# Substitutions in a nanobody against RQC P-site tRNA stabilizing factor

Target, bacterial RQC P-site tRNA stabilizing factor: MRLDKFLKVSRLIKRRTVANTVSEMGRVLVNGNPAKPAKQLKIGDVIEIEYSNRVEKVEVIVIPTGNVSVQEASNLYKVL

Starting nanobody (numbered sequentially, not by an antibody scheme): QVQLVESGGGSVQAGGSLRLSCAASGRNFGDYSMAWFRQAPGKERENVAVIIVFIGIAYYAESVKGRFTISRDNAKNTVYLQMNSLKPEDTAVYYCAATKSPTNPDPEPSEVDYWGQGTQVTVSS

The predicted pose of the binder on its target:
């Protein structure tokens, strides 16, 4: 699954276009490296989102194959 | 935690311009989506413009694209709305808003965490 799609479906970033922009600006790291929006994620990948005053760090637990409900979105990752 | 104070409202003739300011108090200004909403008489409050502060990217309602510009001054913790080519239908109370979701480009009113008190904008024909 693309990084920008995962960020959207997990609700880490609510809109895919915003996830794309934030990633293009180098604000999203995958396994310690800045990642493009098209980066293919796998289970166990570590994502960091660099805000102004904090970093949100998560591990990918599930790569979904279908629709994800709001209640299920946080189950796709583990907060580190 | 965050207090929002709007200024710059007033009356102007159609075709005119106004600049609204929103001074934000509190910590972590860069971790919000900042927005302007407006409410015309008899209408629901609607989102007009949003800035995602930490990346400086702006989003606009279709009705104001090309006429309104949202901007920020991080040193002053202030957000601006430059309103050009004003029309009578822009007449409303304008509210500054902040959301704790730093990446939301189109917050609904229910997603807003902090509201300002509002400033009146009146555009006469």

All structures and effects on binding described here were computed predictions, not measurements.

## 1. D31E+I55R+P102F

According to the model, D31E+I55R+P102F likely diminished binding greatly. In the starting binder, D31 (CDR1) hydrogen-bonded to the backbone of target S52 and N53, I55 (CDR2) lay against target M25, and P102 (CDR3) rested on target Y51. The variant could not be placed reliably, and no single substitution could be blamed. The starting nanobody remained the parent sequence.

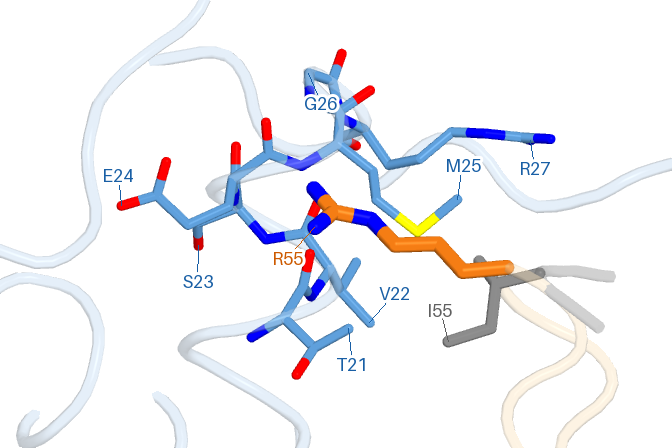
I55R overlaid on the parent's pose, with the old side chain gray, the new one orange and target T21 through R27 blue. Only one of the repeated predictions is pictured each time, with dashes for its possible hydrogen bonds; the text counts only contacts that most of the models share.

## 2. Y59H

In the prediction, Y59H seemed unfavorable to binding, and it was dropped. Tyrosine and histidine at this CDR2 position both only grazed target V18, while binder I57 gained contact with target T21. These contacts did not explain the decline.

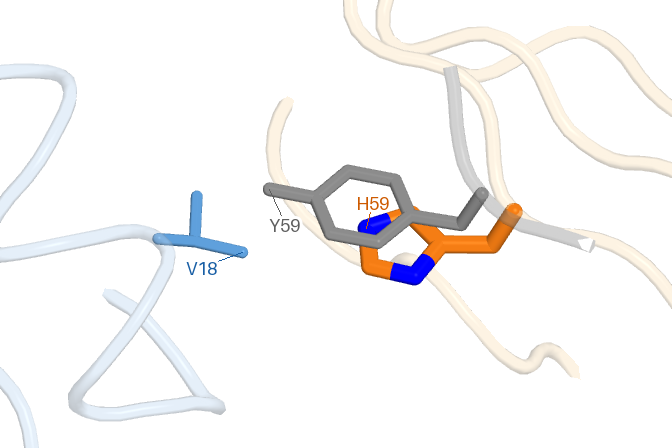
Y59H beside target V18.

## 3. S101N

S101N, when placed in the parent sequence, shifted predicted binding favorably and was carried forward. Neither side chain at this CDR3 position touched the target consistently, but binder N104 gained a hydrogen bond to target K14. The benefit may therefore have been indirect, through the shape of the loop.

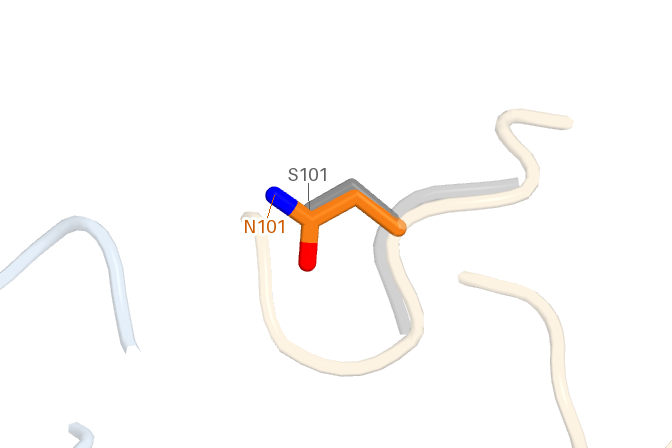
S101N, with no target residue close enough to be drawn.

## 4. D31H+F54V+E111W

For the D31H+F54V+E111W variant, the computed verdict was a severely impaired binder. In the parent sequence, D31 bonded to the target backbone, F54 (CDR2) nestled against target V22, R27 and Y51, and E111 (CDR3) formed a salt bridge with target K14. The design removed both carboxylates and the phenyl ring together, so their costs could not be separated. It had no dependable pose and was discarded.

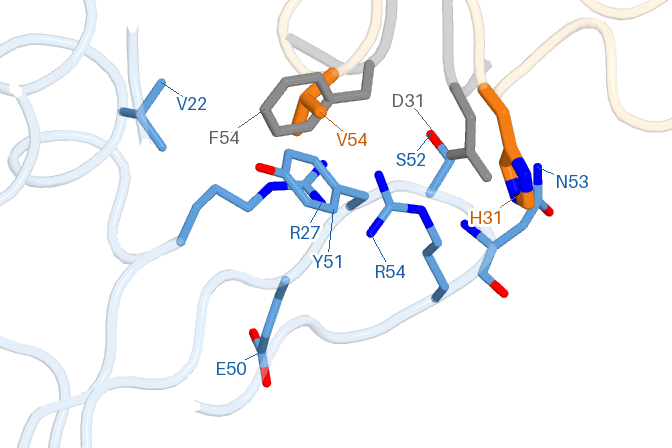
F54V and D31H overlaid on the parent's pose, with target V22, R27 and E50 through R54.

## 5. G30D+I57T+P105D

With G30D+I57T+P105D made, binding was predicted to be better, and this design became the parent sequence. In CDR3, D105 kept the proline's contacts with target R15 and V18 and added a salt bridge to R15. Binder D30 (CDR1) only brushed target S52 and N53, and binder T57 (CDR2) only brushed target T21, like the residues they replaced.

Elsewhere, binder N28 gained a hydrogen bond to target N53, binder D31 settled against target Y51 and S52, and binder D106 lost a salt bridge to target K14. Pairing an acid with the target's arginine plausibly helped, although that substitution was not tested alone.

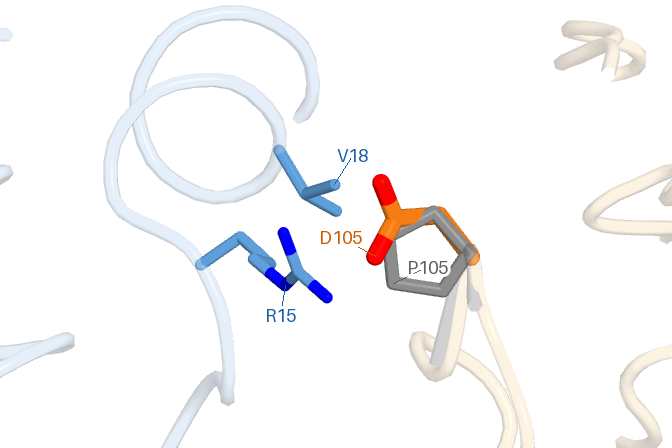
P105D with target R15 and V18.

## 6. I52L+N104D+D106H

The model indicated that I52L+N104D+D106H likely enhanced binding, and all three substitutions entered the parent sequence. In CDR3, D104 lay against target K14 and replaced a neutral hydrogen bond with a salt bridge. H106 gave up the aspartate's salt bridge to target R15 and its backbone hydrogen bond to K14. In CDR2, L52 made less contact with target V18 than isoleucine had.

Binder I55 also reached target R27 and binder T103 regained contact with V18, while binder D31 lost contact with target Y51. The new charge pair may have outweighed the losses, especially with D105 already serving R15, but the gain could only be assigned to the whole set.

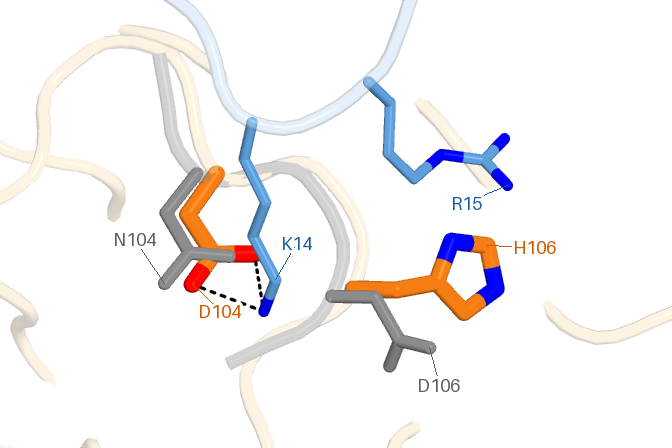
N104D and D106H with target K14 and R15.

## 7. D31H

D31H, when placed in the parent sequence, appeared highly unfavorable to modelled binding and was not kept. The aspartate had hydrogen-bonded to the backbone of target S52 and N53. Histidine lost those backbone bonds, instead bonding to N53 and leaning on target N53 and R54, while binder D30 engaged S52. A small carboxylate is well suited to accepting hydrogen bonds from a loop's backbone, and the new contacts apparently could not replace it.

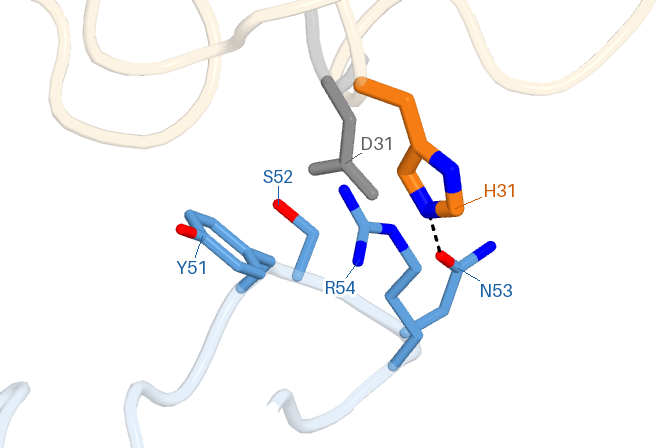
D31H with target Y51, S52, N53 and R54.

## 8. D30Y+N101L+D105T

D30Y+N101L+D105T shifted predicted binding sharply for the worse, so the parent sequence stood. Threonine could not retain the salt bridge from binder D105 to target R15. The other substitutions put a bulky ring at peripheral position 30 and a hydrophobic side chain at 101, which had no lasting target contact. With no trustworthy pose, the cause stayed unresolved.

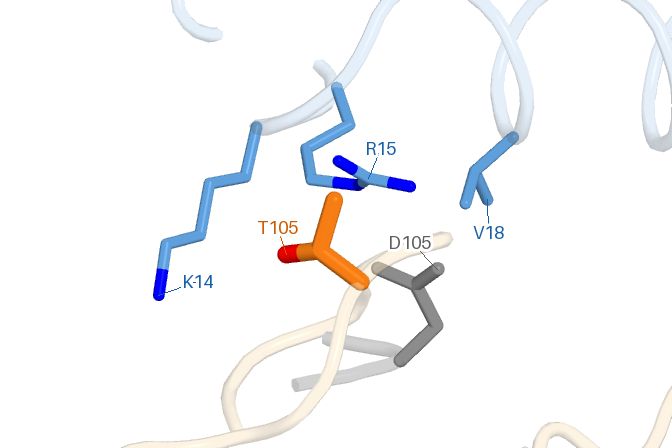
D105T overlaid on the parent's pose, with target K14, R15 and V18.

## 9. D30H

The D30H variant was judged by the model to be a greatly impaired binder and was set aside. Aspartate had only skimmed target S52 and N53. Histidine pressed against S52, and the hydrogen bond from binder N28 to target N53 disappeared. The ring may have disturbed how CDR1 met this target loop, suggesting that a residue with little direct contact could still matter.

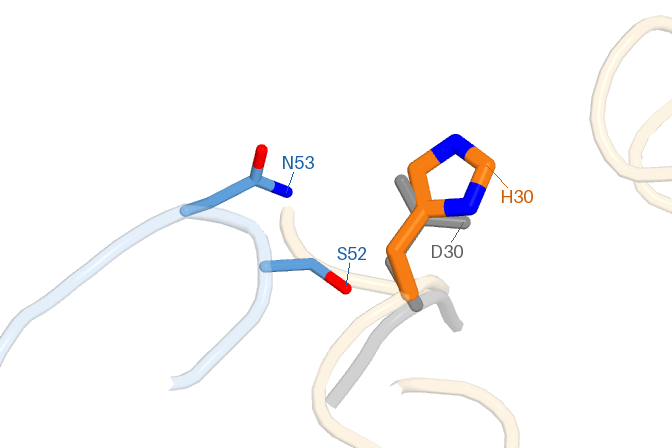
D30H with target S52 and N53.

## 10. D30G+T57I+N101D

Once D30G+T57I+N101D was made, binding was expected to be poorer, and the parent sequence was retained. Positions 30 and 57 returned to their starting residues: G30 hydrogen-bonded through its backbone to target S52, and I57 lay against target M25. Binder D101 scarcely reached target K14.

Binder D31 traded packing against S52 for N53, binder N28 lost its bond to target N53, and binder T103 lost contact with target V18. These losses at unchanged positions may have outweighed the gains.

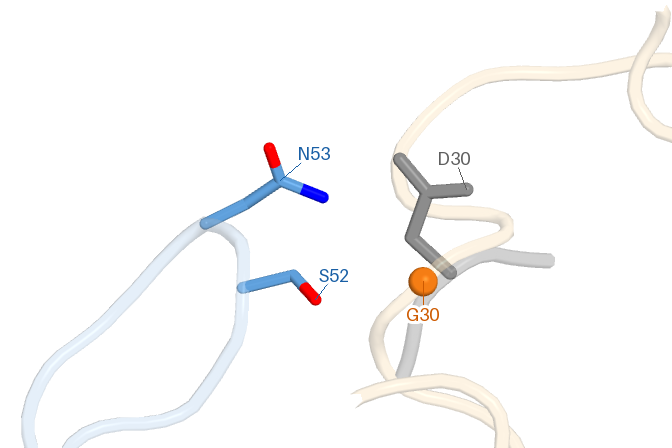
D30G with target S52 and N53.

## 11. I55L

Going by the model, I55L likely diminished binding by a wide margin, and it was rejected. The CDR2 isoleucine had fitted against target M25 and R27, whereas the leucine variant had no reliable placement. Since the two side chains share size and hydrophobicity, the β-branched shape of isoleucine probably mattered, either for the fit or for the loop's conformation.

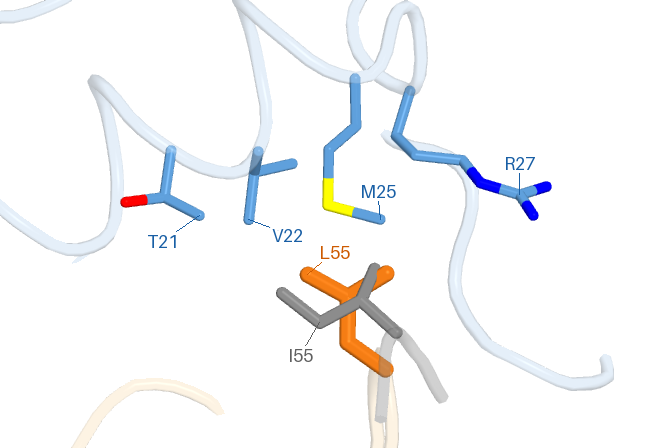
I55L with target T21, V22, M25 and R27.

## 12. P102G

P102G seemed strongly unfavorable to predicted binding and was not adopted. The proline had rested on the ring of target Y51, and with glycine the model found no convincing complex. Glycine offers no side chain and frees the backbone, so the substitution may have cost both a contact and the stiffness of CDR3.

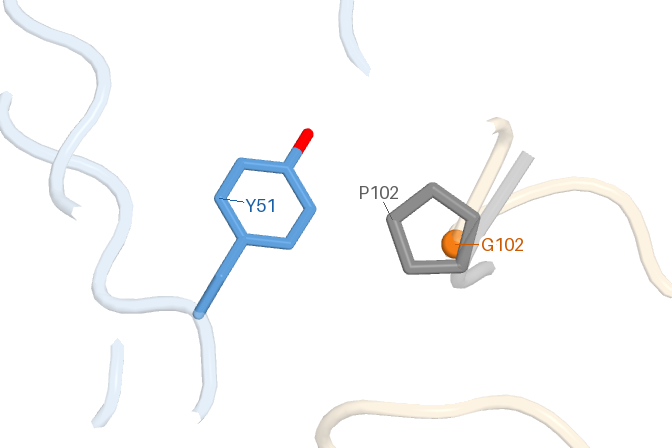
P102G with target Y51.

## 13. F54H

F54H, when placed in the parent sequence, caused a large unfavorable shift in computed binding and was dropped. Histidine kept the backbone hydrogen bond to target R27 and the contact with target Y51, but no longer packed against target V22 or R27. A smaller, more polar ring seemed unable to cover the surface that phenylalanine had.

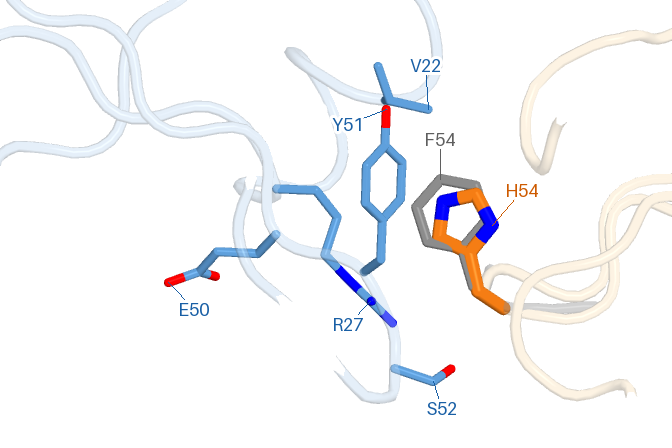
F54H with target V22, R27, E50, Y51 and S52.

## 14. F54Q+N101S+D104G

For F54Q+N101S+D104G, the predicted verdict was a badly impaired binder, leaving the parent sequence unchanged. The design removed the ring that had met target V22, R27 and Y51, reversed the helpful S101N, and eliminated the salt bridge from binder D104 to target K14. Any of these could have contributed, and the pose was too uncertain to show new contacts.

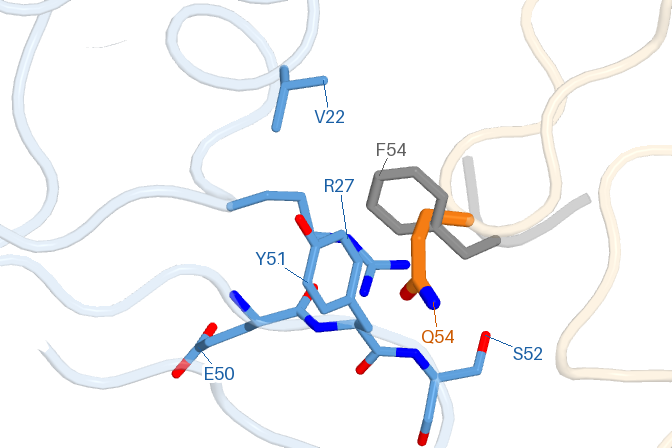
F54Q overlaid on the parent's pose, with target V22, R27, E50, Y51 and S52.

## 15. F54D

With F54D made, binding was predicted to be far poorer, and the substitution was discarded. Aspartate formed a salt bridge with target R27, hydrogen-bonded to target S52 and touched target Y51, but lost the ring's packing against V22 and R27. Binder D31 also lost its hold on S52, and binder N28 its bond to target N53. The new polar contacts apparently came at the expense of both nonpolar packing and the CDR1 interactions.

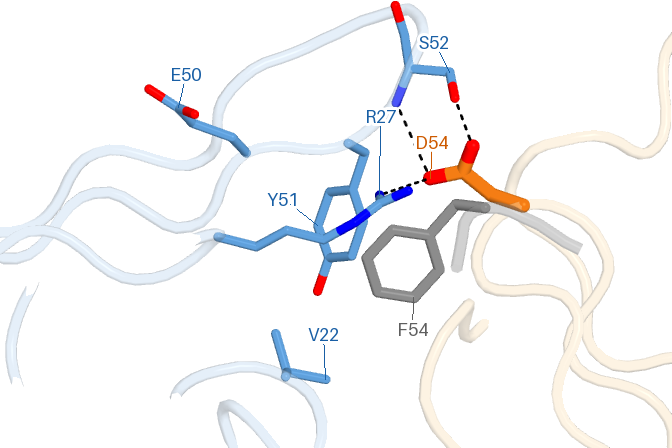
F54D with target V22, R27, E50, Y51 and S52.

## 16. D30E+Y59E+P102L

By the model's account, D30E+Y59E+P102L likely weakened binding severely, and it was not carried forward. Binder D30 had been marginal to the interface, as had Y59 near target V18 and T21, whereas P102 had sat on target Y51. Losing the proline was a plausible cause, in line with P102G, but the variant had no credible pose and the other substitutions could not be cleared.

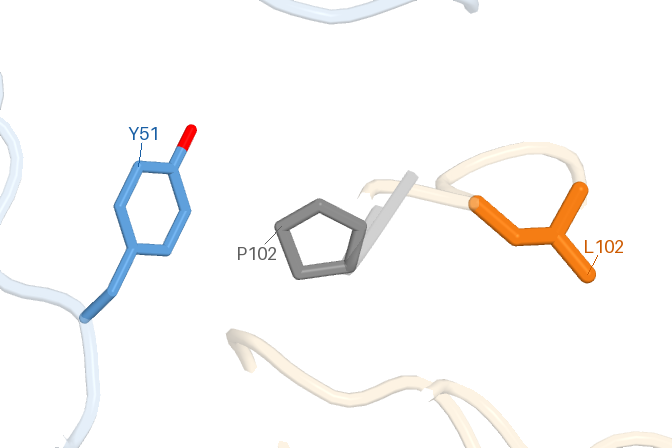
P102L overlaid on the parent's pose, with target Y51.

## 17. D30N+I55K+Y59F

D30N+I55K+Y59F appeared very unfavorable to modelled binding, and the parent sequence was kept. Lysine put a flexible, positive side chain where isoleucine had met target M25 and R27, and the arginine may have repelled it. The other substitutions removed a charge and a hydroxyl at the edge of the interface. No dependable complex emerged to distinguish these effects.

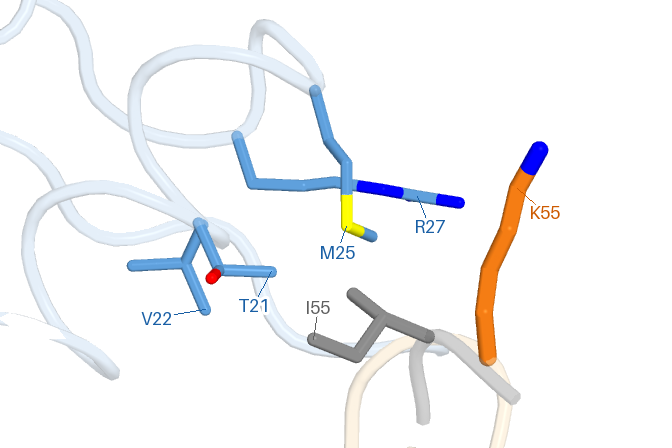
I55K with target T21, V22, M25 and R27.

## Final design and what the target favored

Design 6 was the best overall, with far better predicted binding than the starting nanobody and a confidently modelled interface. It carried G30D+I52L+I57T+S101N+N104D+P105D+D106H.

Final sequence: QVQLVESGGGSVQAGGSLRLSCAASGRNFDDYSMAWFRQAPGKERENVAVILVFIGTAYYAESVKGRFTISRDNAKNTVYLQMNSLKPEDTAVYYCAATKNPTDDHPEPSEVDYWGQGTQVTVSS

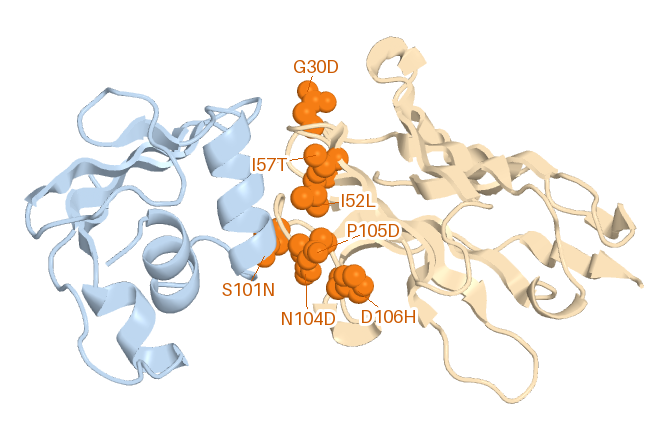
The final complex, with the target pale blue, the binder pale orange and side chains that differ from the start as orange spheres.

The predictions favored a precisely shaped nonpolar center: phenylalanine at binder 54 against target V22, R27 and Y51, isoleucine at 55 against target M25 and R27, and proline at 102 on Y51. Binder T103, which was never varied, covered target I13 and V18.

Around that center, they favored aspartate at binder 31 to hold the backbone of target S52 and N53, supported by binder N28. Target K14 and R15 were best met by an acidic CDR3, with D104 and E111 pairing with the lysine and D105 with the arginine, although none of these was tested alone. Asparagine at binder 101 helped without steady contact.

The predictions argued against histidine at binder 30, 31 or 59, smaller polar residues at 54, even the conservative leucine at 55, and replacing the proline at 102. Added charge pairs accompanied better predicted binding only when the nonpolar center and the backbone hydrogen bonds made by D31 stayed intact.